A methionine in a loop of the target, a bacterial carrier domain-containing protein, lay against five side chains of the starting minibinder. Beside it ran a hydrophobic helical surface edged with charged residues.

Target sequence: MNQLAETYNILKKSLKEIENILAQEIATILSVDPSTVIKDVPLHEMGVDSLSFVELLVFIEKTFNIKLMESGLTREDFRTIHSLASSISYTGYRL

Starting binder sequence: SDDDKREEEIEAFSRLLEKLNEEIKEGRKQKKSKKDIKKVLKKILLKAADDLGDDSDEPLKQLLDIILDFLDA

The two are predicted to dock like this:
């Protein structure tokens, strides 16, 4: 009973933790307060530009230990922090 | 084999990302403008896309196109 609840909590933290990790890194890249990062707004509307997007991609591969080329992530997955976190969570769960 | 080629393309993309990131870091260290850094990245990306040709794996081409779209924005 406690082991099943612990496993479920790990999965929930994984998704929410991925969102928070992405939001924190985007805030760092953009030099803004993390509290101003909106997870359901398109990345380009938050100010992610070409250089920051490259930095984000490298961060994702290193932090989540995934290879984007084999991840199955699509253009739609890179639309918002939420869509990206959801797809990373679905792809791997390997932090 | 096809599996070996796919593995090489996966690793080549990761190396490409690292190269782009290093060019960003180096350009900022040298106080290059954002425009000048973008030119360097675009040159690298266009060469990588050209080296892949028309037979390249669709996921790789899609990722390169996503990055190139951001560079042109």
């Amino acid at each position: 009973m406690n082991q099943l609840a612990e496993t479920y909590n790990i999965l929930k933290k994984s998704l929410k933790e991925i969102e928070n990790i992405l939001a924190q890194e985007i805030a760092t890249i953009l030099s803004v307060d993390p509290s101003t990062v909106i997870k359901d707004v398109p990345l380009h509307e938050m100010g992610v530009d070409s250089l920051s997007f490259v930095e984000l991609l490298v961060f994702i591969e290193k932090t989540f230990n995934i290879k984007l080329m084999e991840s199955g992530l699509t253009r739609e997955d890179f639309r918002t922090i939420h869509s990206l976190a959801s797809s990373i969570s679905y792809t791997g769960y390997r932090l | 084999s096809d599996d070996d080629k796919r593995e090489e393309e996966i690793e080549a993309f990761s190396r490409l990302l690292e190269k782009l990131n290093e060019e960003i870091k180096e350009g900022r260290k040298q106080k290059k403008s954002k425009k000048d850094i973008k030119k360097v990245l675009k040159k690298i990306l266009l060469k990588a896309a050209d080296d892949l040709g028309d037979d390249s794996d669709e996921p790789l081409k899609q990722l390169l196109d996503i990055i190139l779209d951001f560079l042109d924005a």

Nothing was measured: all structures and outcomes here were computed predictions. Each trial applied one or more swaps to the parent sequence, meaning the best binder up to that point, and only improvements were carried forward.

## Trial 1: I10K

In the binder's first helix, I10 rested against that methionine, M69, and its target neighbours K67 and E70. The prediction for I10K was a probably worse binder. The lysine formed a salt bridge with E70 but left K67, suggesting that the charge pair could not replace nonpolar packing across the loop.

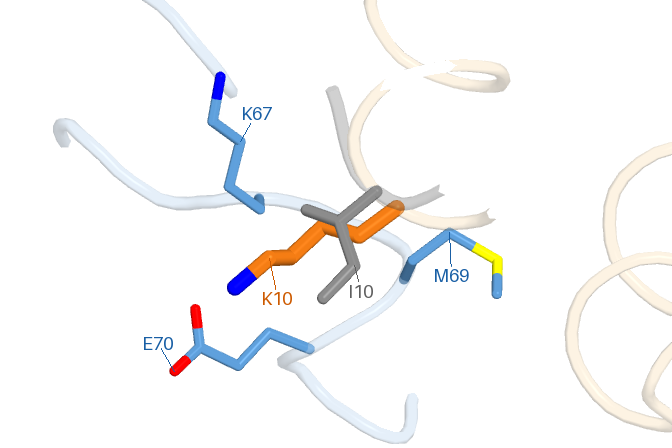
Close-up of I10K with target K67, M69 and E70, showing the old side chain in gray, the new one in orange and target residues in blue. In every panel, a dashed line is a polar contact in that particular model; the text goes by what most predictions agree on, which may be fewer bonds.

## Trial 2: F13Y

One turn along, binder F13 contacted target L68 and M69. Once F13Y was introduced, the modelled binder held the target more loosely. The tyrosine kept only M69, and binder S14 lost its hydrogen bond to target E61. The added hydroxyl may have suited this nonpolar spot poorly.

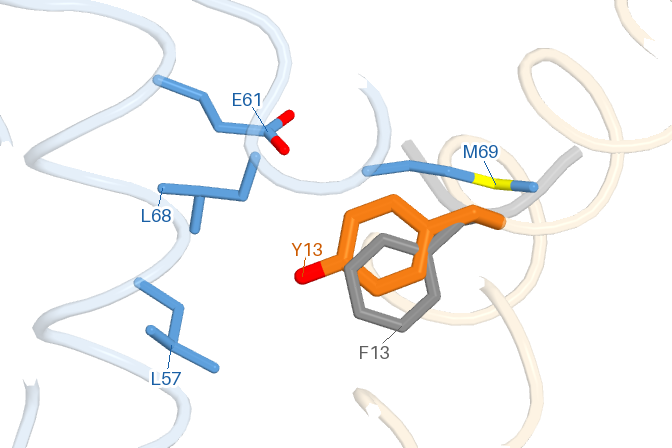
F13Y beside target L57, E61, L68 and M69.

## Trial 3: F70L

F70, in the binder's third helix, covered target V48, D49, S50 and F53. If F70L was made, the binder was expected to bind equally well, so the parent sequence stayed. Leucine retained S50 and F53, perhaps the more useful contacts.

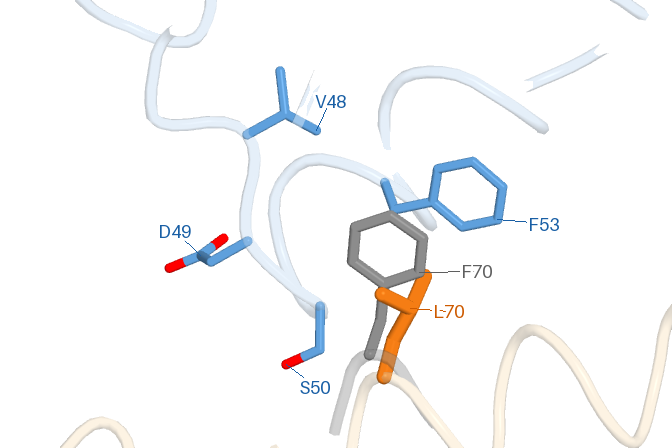
F70L beside target V48, D49, S50 and F53.

## Trial 4: R6L, I10L, L20M

Along the binder's first helix, R6 grazed target M69 and E70, I10 spanned K67, M69 and E70, and L20 met V54. R6L, I10L and L20M together gave a predicted worse binder. L6 still grazed M69 and M20 kept V54, but L10 lost K67. That echoed I10K, although no single swap could be blamed.

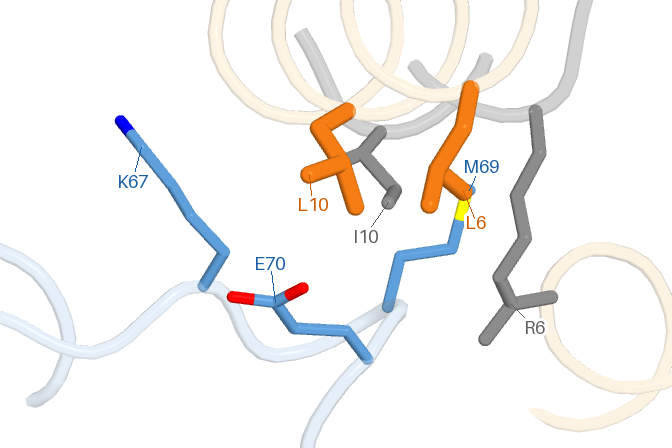
I10L and R6L with target K67, M69 and E70.

## Trial 5: D57K, L63W, A73Y

Binder loop residue D57 touched target M69, third-helix L63 touched target L68, and terminal A73 had no stable partner. D57K, L63W and A73Y were computed to give a probably better binder, which became the parent sequence.

K57 left the target, Y73 reached target H44, and W63 spread across target L57, L68, M69, L73 and F78. Binder P59 also met M69, and binder F70 formed a backbone hydrogen bond with target S50. The large indole plausibly filled a hydrophobic hollow, but its contribution was not isolated.

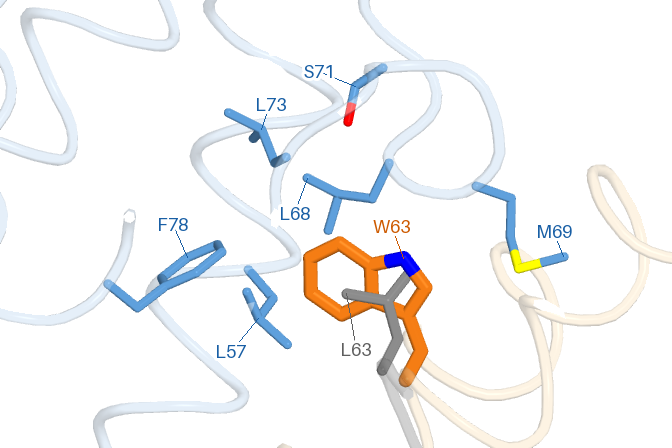
L63W among target L57, L68, M69, L73 and F78.

## Trial 6: I37M

I37, in the binder's second helix, leaned on target L51. With I37M in place, predicted binding remained much as before, and the swap was dropped. Methionine also contacted L51, apparently an equivalent nonpolar partner.

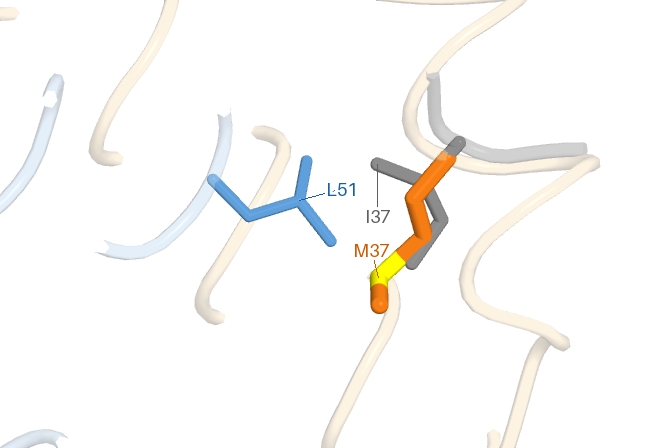
I37M next to target L51.

## Trial 7: E11R, F13N, L17Y

In the binder's first helix, E11 brushed target K67, F13 covered L68 and M69, and L17 lay against L57 and E61. If E11R, F13N and L17Y were made, binding was expected to be far worse. R11 had no lasting contact, N13 lost L68, and Y17 added it, while the S14 hydrogen bond to target E61 disappeared. Disrupted hydrophobic packing was a likely cause, though the swaps were not separated.

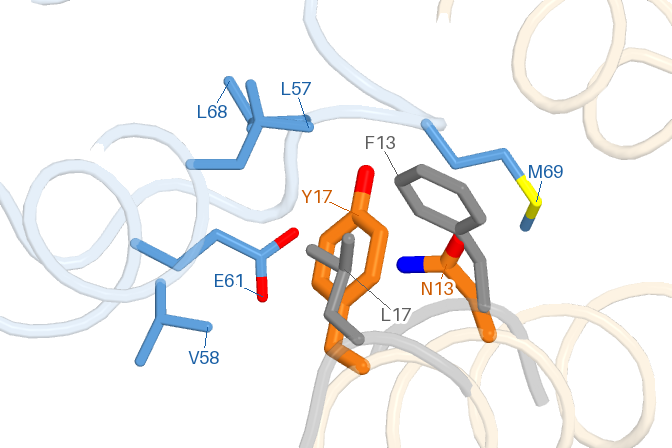
L17Y and F13N with target L57, V58, E61, L68 and M69.

## Trial 8: E18D

Binder E18, in the first helix, formed a salt bridge with target K62. E18D brought essentially no predicted change in binding and was not kept. The shorter acid preserved the bridge, so either length seemed sufficient.

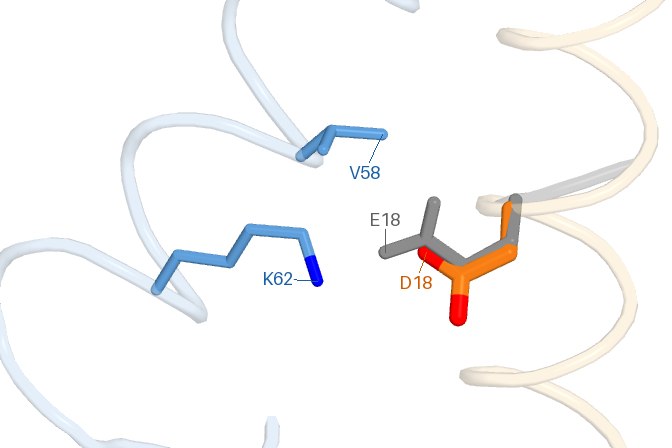
E18D near target V58 and K62.

## Trial 9: I10N

Binder I10 still spanned target K67, M69 and E70. I10N was modelled as a probably worse binder. Asparagine hydrogen-bonded to E70 and kept K67 but gave up M69. New hydrogen bonds, here and elsewhere, apparently did not offset the lost packing.

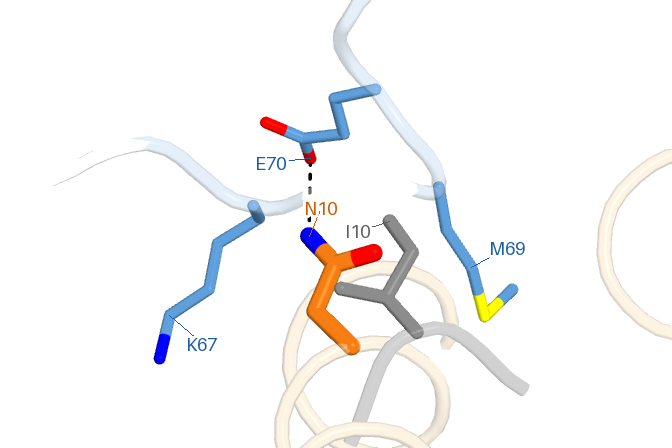
I10N with target K67, M69 and E70.

## Trial 10: K34R

K34, in the binder's second helix, paired with target D49 and lay along L51. Once K34R was introduced, the modelled binder held the target about as before, leaving the parent sequence unchanged. Arginine reproduced both contacts, probably because it too offered a long, positively charged side chain.

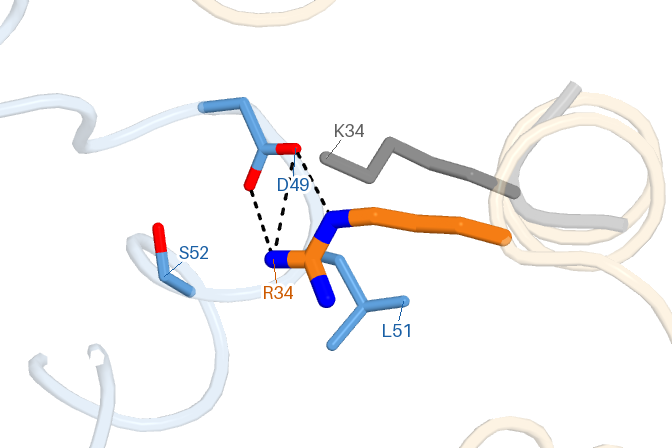
K34R beside target D49, L51 and S52.

## Trial 11: E9P, I66E, D69N

Binder E9, in the first helix, skimmed target M69. In the third, I66 contacted target F53 and R75, and D69 formed a salt bridge with R75. With E9P, I66E and D69N, the binder was expected to bind worse. E66 took over the bridge but lost F53, N69 disengaged, and P9 still skimmed M69. Lost packing or helix strain from proline could have been responsible.

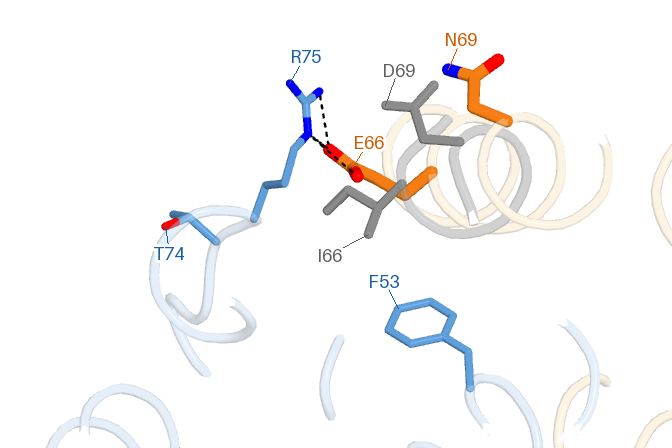
I66E and D69N with target F53, T74 and R75.

## Trial 12: R6H, I24W, F70V

Binder R6 grazed target E70, first-helix I24 met target L51 and V54, and F70 engaged target S50 and F53. R6H, I24W and F70V yielded a predicted worse binder. H6 had no stable partner, W24 traded V54 for E55, and V70 kept its packing without the backbone hydrogen bond. Binder R28 lost its salt bridge to target E55, and binder L20 and I37 lost contacts too. Crowding by tryptophan was one possible explanation.

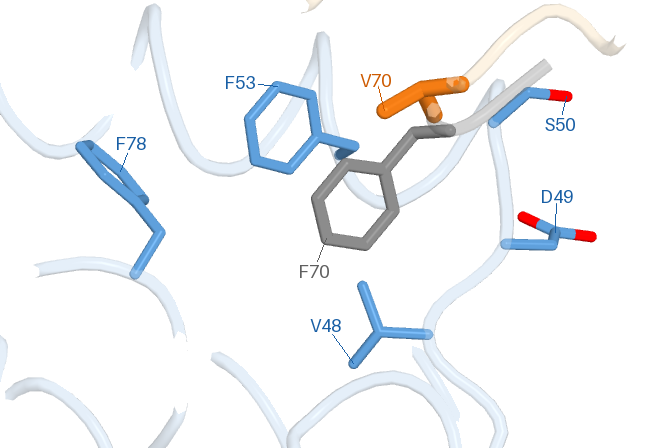
F70V with target V48, D49, S50, F53 and F78.

## Trial 13: L71Y

Near the end of the binder's third helix, L71 touched target S50. The prediction marked L71Y as a probably better binder, and it joined the parent sequence. Tyrosine also touched only S50, while binder F70 regained target D49 and lost its backbone hydrogen bond. These contacts did not clearly explain the gain.

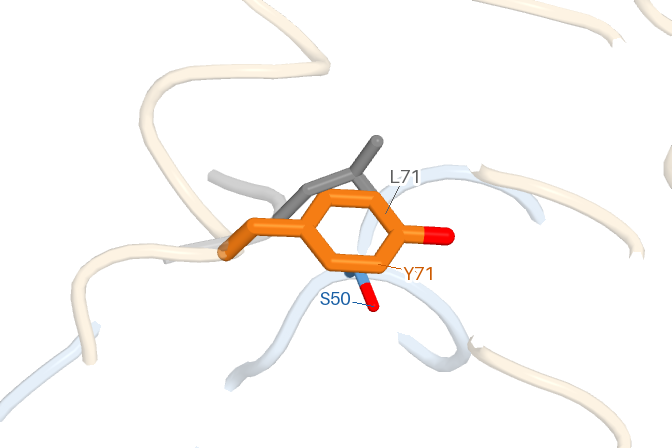
L71Y next to target S50.

## Trial 14: F13I, P59W, D69W

Binder F13 covered target L68 and M69, while third-helix P59 and D69 met target M69 and R75, respectively. Once F13I, P59W and D69W were in place, computed binding was about as before, and none was retained. I13 lost L68 and W69 lost the salt bridge, but W59 reached both L68 and M69, possibly compensating for the missing phenyl ring.

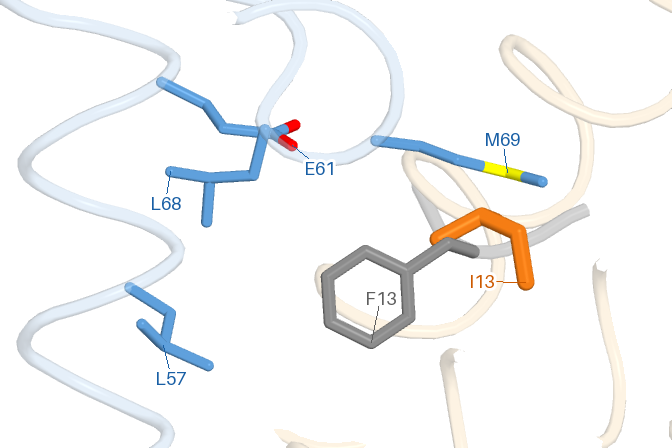
F13I beside target L57, E61, L68 and M69.

## Trial 15: D65Q

D65, in the binder's third helix, made only glancing contact with target R75. If D65Q was made, the binder was predicted to bind equally well, so the parent sequence stayed. Glutamine found no lasting partner, consistent with a peripheral position.

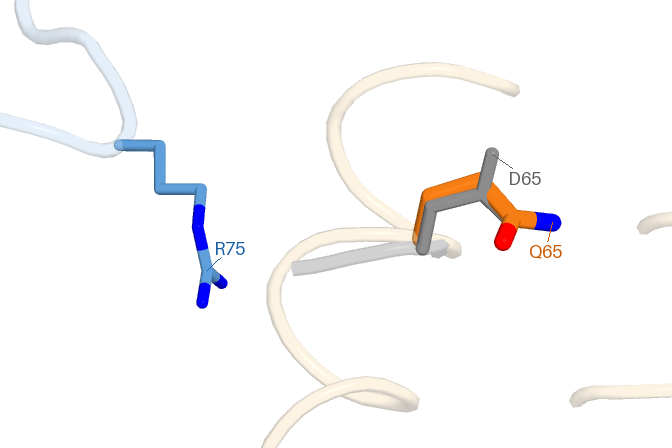
D65Q near target R75.

## Trial 16: F13I, L17K, I67L

Binder F13 contacted target L68 and M69, L17 met target L57 and E61, and third-helix I67 met target F53 and L57. F13I, L17K and I67L gave a far worse binder in the prediction. K17 formed a salt bridge with E61, but both K17 and L67 lost L57, and I13 lost L68. Polar links from binder E11 and S14 also vanished. Reduced cover of the two target leucines probably outweighed the new charge pair.

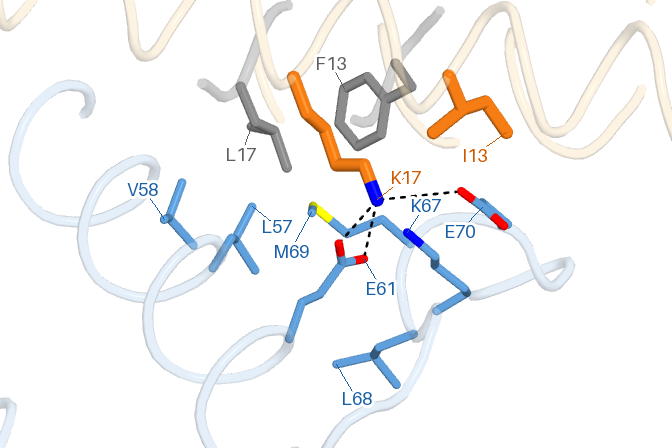
L17K and F13I with target residues including L57, E61, L68 and M69.

## The resulting design

The best design carried D57K, L63W, L71Y and A73Y. It was predicted to be far better than the start, with a confidently modelled interface.

Final binder sequence: SDDDKREEEIEAFSRLLEKLNEEIKEGRKQKKSKKDIKKVLKKILLKAADDLGDDSKEPLKQWLDIILDFYDY

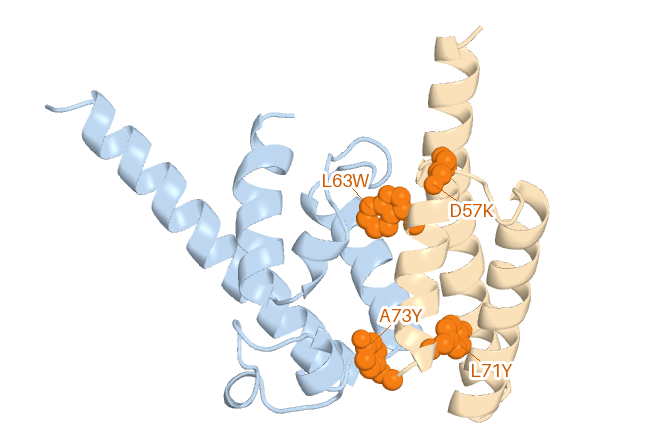
The whole complex, with the target in pale blue, the binder in pale orange and side chains that differ from the start as orange spheres.

The predictions favored broad hydrophobic cover of target F53, L57, L68 and M69. On the binder, this meant isoleucine at 10, phenylalanine at 13, leucine at 17 and nonpolar side chains at 66 and 67, with phenylalanine or leucine at 70. Tyrosine at 71 helped alone, whereas tryptophan at 63 was tested only alongside K57 and Y73. The rim accepted either acid at 18, lysine or arginine at 34, and isoleucine or methionine at 37.

The predictions disfavored polar replacements at binder positions 10 and 13, along with combinations containing tyrosine or lysine at 17, glutamate at 66, proline at 9 or tryptophan at 24. Above all, they argued against giving up hydrophobic packing to gain a salt bridge or hydrogen bond.